Reading a Nanobody Interface on a Roadblock/LAMTOR2 Domain Protein

The target was a Roadblock/LAMTOR2 domain-containing protein from Geobacteraceae; the sequence shown may be only one domain of it. The binder was a nanobody, a single antibody domain that touches its target mainly through three loops, CDR1, CDR2 and CDR3. Structures and binding effects alike were computed here, and nothing below is a laboratory result. Residues were numbered sequentially along each chain.

Target sequence: MPFKRILTELVDAVPGATGAILVDWEGEAVEQFCHFDEFEMKVIGAHKGIILTRLRELHDGLQLGELEDFMITAGNQKHLVAPVGPEYFLVMTMERSALSGLAQRMARLAVDQLKKEIC

Starting nanobody, the first parent sequence: QVQLQESGGGLVQAGGSLRLSCTTSGLTSGILYISWFRQAPGEEREFVGAIFISDDGTDYADSVKGRFTISRDNAKNTFYLQMNSLKTEDTAVYYCAAVRRLSSDTFTLRYYWGQGTQVTVSS

Here is the predicted structure of the unmutated complex.
């Protein structure tokens, strides 16, 4: 199960991370690992997919290159969202106190590995 | 094998400064970042900050941001934690750690920890 291990390693590498999910373009979970309710993680994944789709449309109009990631901070949570090739994306959830720079760097490495496994 | 050893801890008065060193040996390819943690008696280990090997970029916990600086000296295989404007709340055992990616073909990480050095900040 290469996806589960990759997500688990990512969450373990970022202090304050609470979960990660790999989602397809239809909003369906491919795999996840989280320390909280699994259904809730799937809902977060699907909602962030909708946001990513809209953001890519707007970003593409700016001609600034490919969107690599974004982070939403709300309440006590941060959610990092990153495309994984053209048809998948990663969401990592974390406590507000987690280091965003560390999370972003580790997520990029995980995205690179996930791309290799998908194709 | 990667080995880490902290030094430079000691007793310092509030408002003072102290520089910790993390001397590394066996540092190999695949090291992603070197980090500092601290642990006060009866508390959980707290992440202080990290320096990324690829570009020397740094990131810090809010509690130390602006007061602490992480740097390295590649010629001496040494990483530093410069602690300024110390507070009694900074009293802890400080650890350095390294995170290594074992292979470019997998996403498998290994963690290496030093033994810790005591920092005591008195009022």
């Amino acid at each position: 199960m290469p996806f589960k291990r990759i997500l688990t390693e990512l969450v373990d590498a970022v202090p304050g991370a609470t979960g990660a999910i790999l989602v397809d373009w239809e909003g369906e979970a491919v795999e996840q690992f989280c320390h909280f309710d699994e259904f809730e993680m799937k809902v977060i994944g699907a909602h962030k997919g909708i946001i990513l789709t809209r953001l890519r449309e707007l970003h593409d109009g700016l001609q600034l290159g490919e969107l690599e990631d974004f982070m939403i901070t709300a309440g006590n949570q941060k959610h990092l969202v990153a495309p994984v090739g053209p048809e998948y994306f990663l969401v990592m959830t974390m406590e507000r106190s987690a280091l965003s720079g560390l999370a972003q760097r580790m997520a990029r490495l995980a995205v690179d590995q996930l791309k290799k496994e998908i194709c | 094998q990667v080995q880490l050893q902290e030094s430079g801890g000691g007793l310092v008065q509030a408002g003072g400064s102290l520089r910790l060193s993390c001397t590394t040996s066996g540092l190999t390819s695949g090291i992603l970042y070197i980090s500092w943690f601290r642990q006060a008696p009866g508390e959980e280990r707290e992440f202080v900050g990290a320096i990324f090997i690829s570009d020397d970029g740094t990131d810090y916990a809010d509690s130390v941001k602006g007061r602490f600086t992480i740097s390295r000296d590649n010629a001496k295989n040494t990483f530093y934690l410069q602690m300024n404007s110390l507070k009694t709340e900074d009293t802890a055992v400080y650890y350095c750690a390294a995170v290594r990616r074992l292979s470019s073909d997998t996403f498998t990480l290994r963690y290496y920890w030093g033994q810790g050095t005591q920092v005591t900040v008195s009022s």

The site lay mostly on two stretches of target helix, one running from R5 to A13 and the other from S100 to K116, with P15 and L99 in loops. It was a mixed surface. I6, L10, L102, M106, L109 and A110 offered greasy contact, while R5, E9, D12, R105 and K116 carried charge. In the starting model, the binder's F107 (CDR3) sat among I6, E9, L10, L109, A110 and Q113 of the target. Its F47 (framework) covered P15, L99 and L102, and its D55 (CDR2) formed a salt bridge with the target's R105.

1. Once S104P was made in CDR3, the mutant was predicted to grip the target about as tightly as the parent sequence did. S104 had used its backbone, not its side chain, to hydrogen-bond the target's K116, and P104 kept that bond. The serine side chain probably contributed little here. The parent sequence stayed as it was.

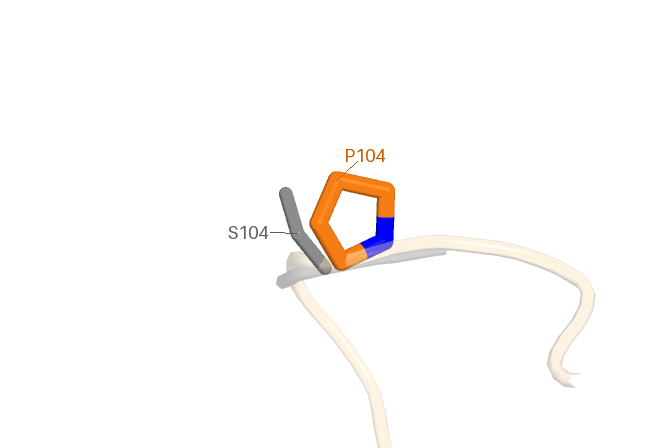
Close-up of S104P, with the old side chain in gray and the new one in orange; no target residue, which would be blue, is close enough to be drawn. Dashes in these pictures mark polar contacts in a single prediction; the discussion ignores those that don't recur across predictions.

2. Introduce L32T/R101H/L109V and what you got, by prediction, was a steep decline in binding. In the parent, L32 (CDR1) lay against the target's M106 and L109, R101 (CDR3) hydrogen-bonded Q113, and the binder's own L109 (CDR3) sat lightly near E9, A13 and M106. The mutant could not be placed reliably, so its new contacts could not be read. Swapping L32 for the more polar threonine may have hurt, but the three swaps cannot be separated. The parent was retained.

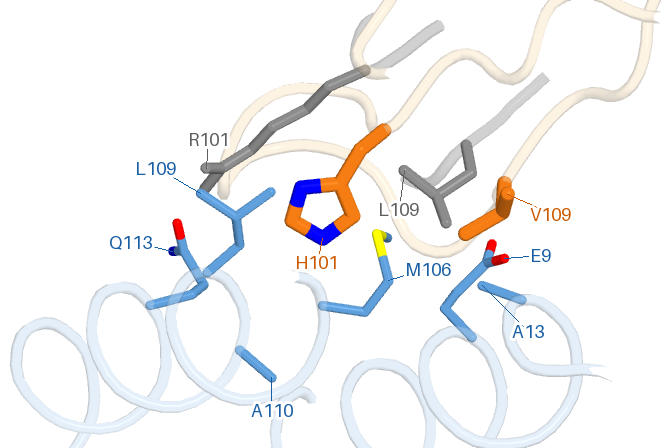
Close-up of L109V and R101H, with the mutant laid onto the earlier design's pose, near E9, A13, M106, L109, A110 and Q113 of the target.

3. In comparison to the parent sequence, the mutant carrying L32I showed a predicted gain in affinity for the target. I32 touched the same two target residues as L32 had, M106 and L109. Both side chains are greasy and equal in size, differing only in where they branch, so the listed contacts do not explain the gain. L32I was carried forward into a new parent.

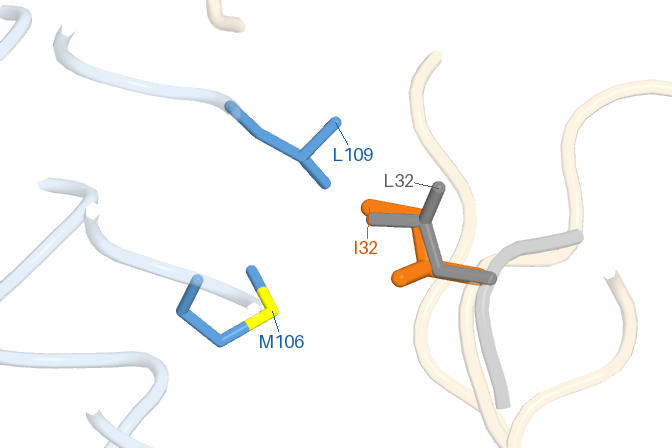
Close-up of L32I beside M106 and L109 of the target.

4. A change was made to the binder: Y111N, in CDR3. The predicted outcome for binding was no real change. The Y111 side chain had hydrogen-bonded the target's backbone at D12 and A13, whereas N111 only grazed D12, and D59 (CDR2) lost its packing against G101. From those losses alone, a drop in predicted binding would have been expected, and the contacts do not show what offset them. The parent kept Y111.

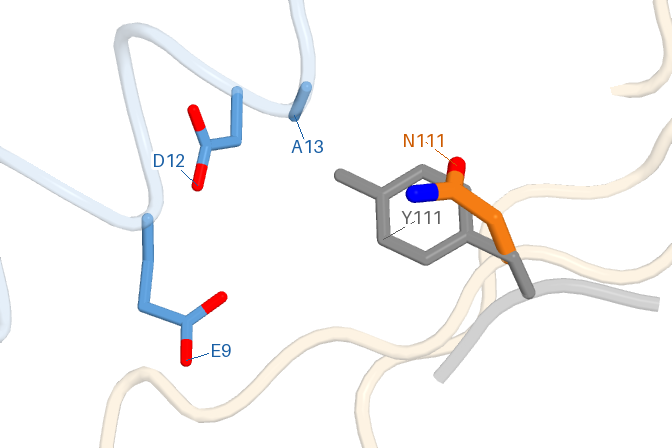
Close-up of Y111N near E9, D12 and A13 of the target.

5. When G57M/F107T/Y111V was modeled, the complex with the target was predicted to be strongly destabilized. G57 (CDR2) had been only loosely near R105, F107 filled the greasy patch around I6, L10, L109 and A110, and Y111 held the backbone of D12 and A13. No dependable pose emerged for the mutant. Threonine is smaller and more polar than phenylalanine, which may have cost much of the packing, though the other two swaps could share the blame. The parent was unchanged.

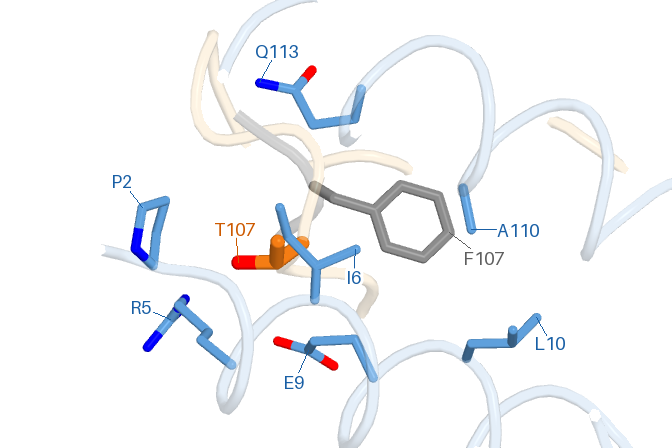
Close-up of F107T, with the mutant laid onto the earlier design's pose, near P2, R5, I6, E9, L10, A110 and Q113 of the target.

6. The verdict on D59Y/F107Y/Y111R was greatly reduced binding, again as a prediction. D59 had hydrogen-bonded the backbone of the target's G101 and L102 through its side chain while packing on L99 and G101; F107 and Y111 had the roles just described. The mutant's placement was too uncertain to read. Losing the small, acidic side chain at 59 may have mattered, but this mutant alone could not assign the fault. The parent went on without these swaps.

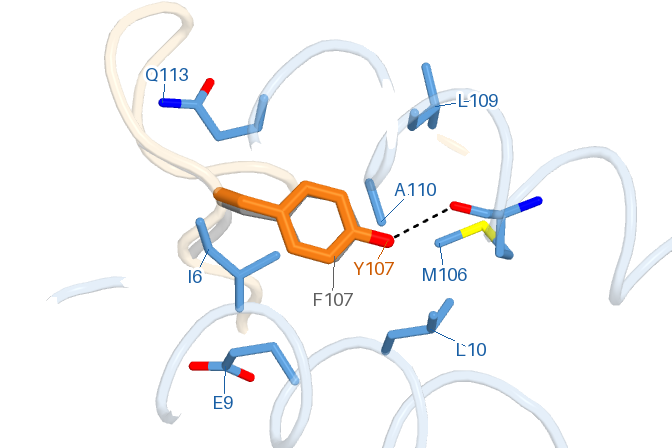
Close-up of F107Y near I6, E9, L10, M106, L109, A110 and Q113 of the target.

7. Once F52N/D105H/T108D was made, the mutant was predicted to grip the target far more loosely than the parent sequence did. F52 (CDR2) had packed on the target's L102 and R105, D105 (CDR3) had bonded Q113 through its backbone, and T108 (CDR3) had hydrogen-bonded R5. None of the new side chains could be placed with confidence. Asparagine is smaller and more polar than phenylalanine, so lost packing at 52 is one plausible cause among three. The parent was kept.

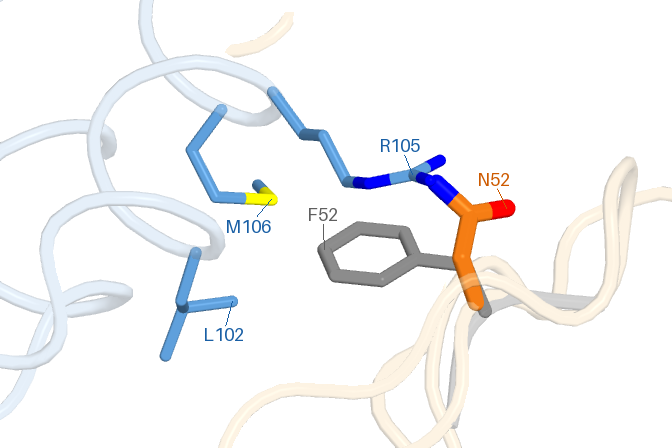
Close-up of F52N, with the mutant laid onto the earlier design's pose, near L102, R105 and M106 of the target.

8. Introduce V99L/S104E/T108R, all in CDR3, and what you got was a predicted improvement in binding. V99 had made no steady contact, whereas L99 packed on the target's A13 and M106. E104 gave up the backbone bond to K116 and merely neared Q113 and K116. R108 replaced a hydrogen bond to R5 with packing against it, despite the like charges. The binder's L109 gained a backbone bond to E9, while Y111 lost its bond at D12. The added greasy contact from L99 may have helped, but no single swap can be credited. All three were carried forward.

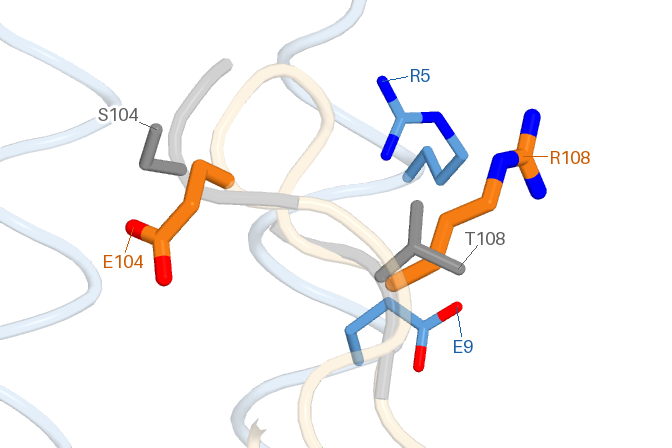
Close-up of T108R and S104E near R5 and E9 of the target.

9. In comparison to the new parent sequence, the mutant carrying L109K showed a large predicted loss of affinity for the target. The binder's L109 had bonded the target's E9 through its backbone. K109 could not be placed reliably, so its fate at the interface is unknown. A positive charge might have been expected to suit the acidic E9, but any such attraction evidently did not make up for losing the greasy leucine. L109 stayed.

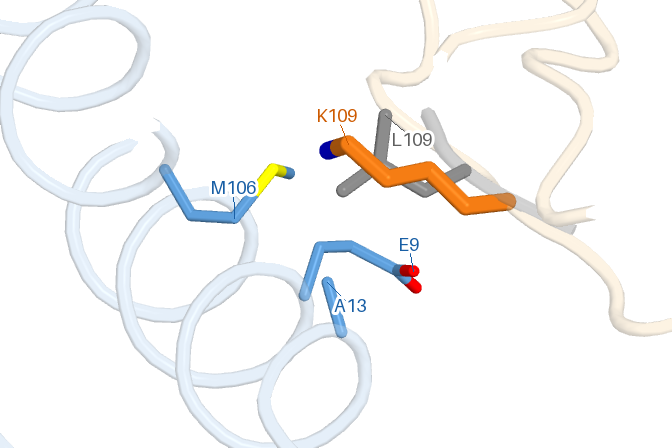
Close-up of L109K near E9, A13 and M106 of the target.

10. A change was made to the binder: Y111R. The predicted outcome for binding was an improvement. By this point the Y111 side chain bonded the backbone of A13 alone; R111 reached the backbone of both D12 and A13, and F52 gained packing on M106. The positive charge of arginine may also suit the neighborhood of the acidic D12. Y111R was carried forward.

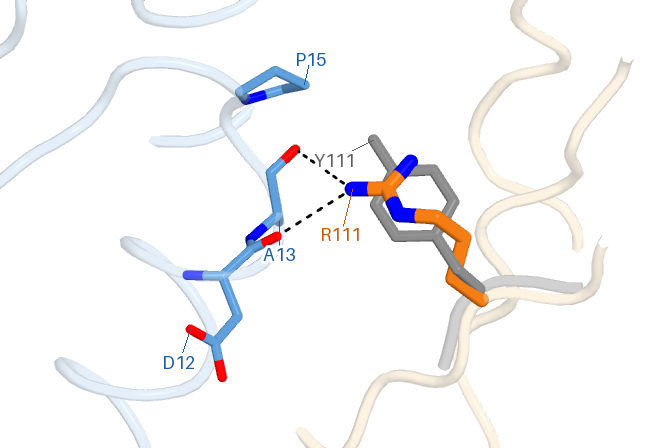
Close-up of Y111R near D12, A13 and P15 of the target.

11. When D105S was modeled, the complex with the target was predicted to be essentially unaffected. D105 had bonded the target's Q113 through its backbone, and S105 did the same. The acidic side chain therefore seems to have mattered little. The parent kept D105.

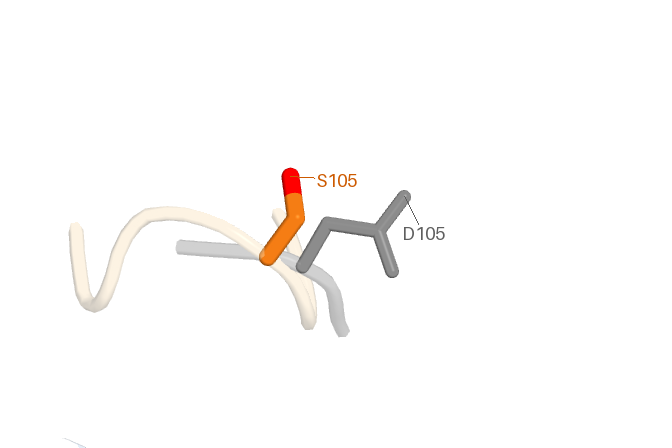
Close-up of D105S; no target residue is close enough to be drawn.

12. The verdict on F107Y, now tried alone, was reduced binding by prediction. Y107 kept every packing contact of F107 and added a hydrogen bond to the backbone of the target's M106. The likeliest reason is that tyrosine's extra polar group fitted poorly in a largely greasy patch, at a cost the new bond did not repay. The parent kept F107.

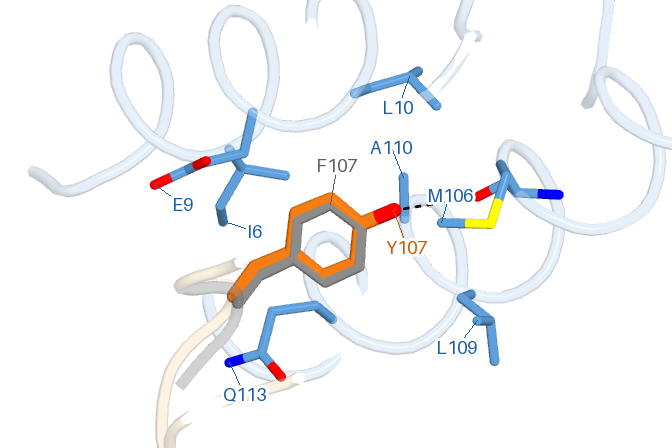
Close-up of F107Y, tried alone, near I6, E9, L10, M106, L109, A110 and Q113 of the target.

13. Once L109R was made, the mutant was predicted to grip the target far more loosely than the parent sequence did. R109 kept the backbone bond to E9 but lost the packing there. Elsewhere, I32 lost its contact with the target's L109, the binder's L99 came away from M106, and R101 lost its bond to Q113. The long, charged side chain probably disturbed its neighbors. The parent was retained.

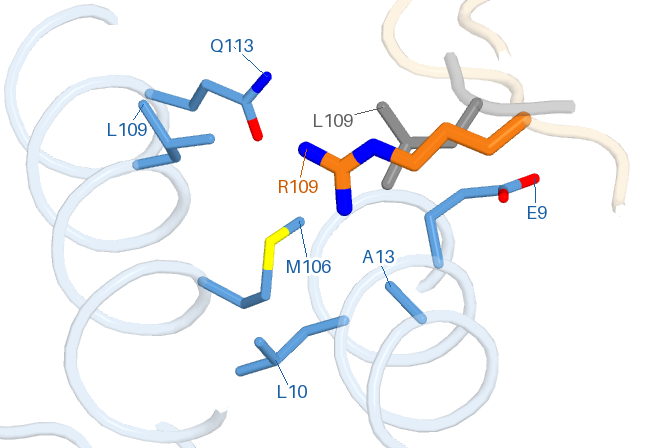
Close-up of L109R near E9, L10, A13, M106, L109 and Q113 of the target.

14. Introduce R111N and what you got was a predicted decline in binding. R111 had bonded the backbone of D12 and A13, whereas the shorter, uncharged N111 held nothing steadily. F52 also lost its packing on M106, and the binder's L109 lost its backbone bond to E9. Lost reach is the simplest explanation. The parent kept R111.

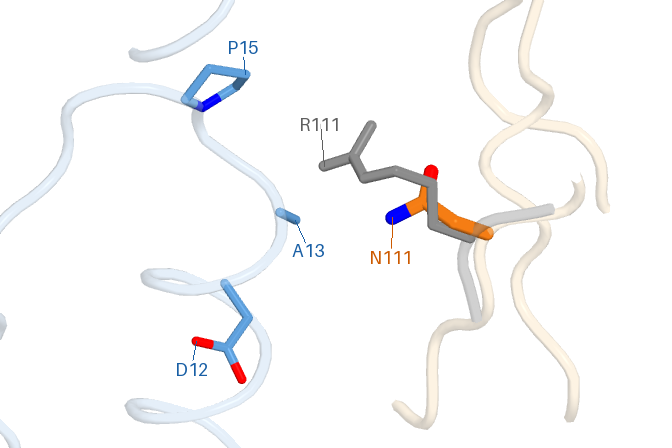
Close-up of R111N near D12, A13 and P15 of the target.

15. In comparison to the parent sequence, the mutant carrying L109P showed a predicted loss of affinity for the target. P109 packed on E9 and A13 but lost the backbone bond to E9. Around it, D105 moved its backbone bond from Q113 to K116, F107 gained contacts with M106 and Q113, and both F52's packing on M106 and R101's bond to Q113 disappeared. The stiff proline ring probably reshaped the loop, and the new contacts did not compensate. The parent stood.

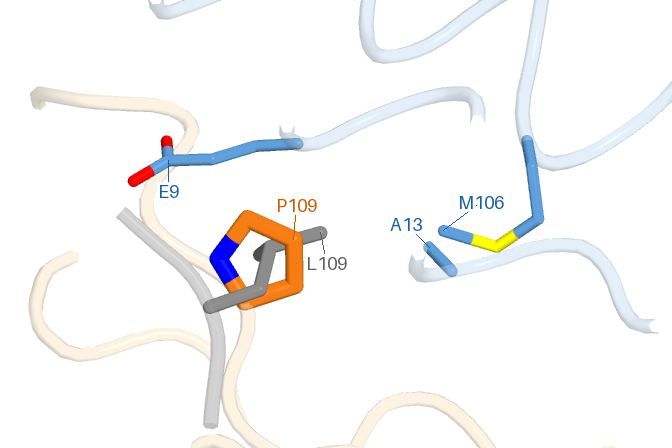
Close-up of L109P near E9, A13 and M106 of the target.

The best design was therefore the parent that came out of the tenth trial, carrying L32I, V99L, S104E, T108R and Y111R. It was predicted to bind far better than the starting nanobody, with a confidently modeled interface.

Final nanobody: QVQLQESGGGLVQAGGSLRLSCTTSGLTSGIIYISWFRQAPGEEREFVGAIFISDDGTDYADSVKGRFTISRDNAKNTFYLQMNSLKTEDTAVYYCAALRRLSEDTFRLRRYWGQGTQVTVSS

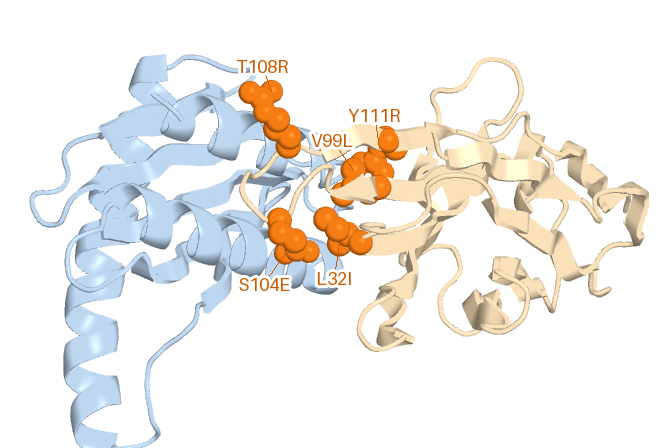
The whole final complex, with the target in pale blue, the binder in pale orange, and the side chains that differ from the start shown as orange spheres.

What does this target want from a binder? The predictions favor a greasy core with polar contacts around it. At position 107, phenylalanine suits the patch formed by I6, L10, L109 and A110; tyrosine alone was predicted to be worse, and threonine failed in company. At 109, leucine is favored: lysine, arginine and proline each lost ground alone, so a positive charge aimed at E9 is best avoided. At 32, isoleucine is favored over leucine against M106 and L109.

Position 111 wants a side chain that can reach the backbone of D12 and A13. Arginine did this best, while asparagine matched tyrosine in one parent but fell short of arginine in another. At 104 and 105 the side chain seems freer, since S104P and D105S changed little. Leucine at 99, glutamate at 104 and arginine at 108 are favored only as a set.

Keeping F52 and D59 is prudent, although their replacements were tried only alongside other swaps. Y33, F47 and D55 were never varied, so their value is inferred from their contacts alone.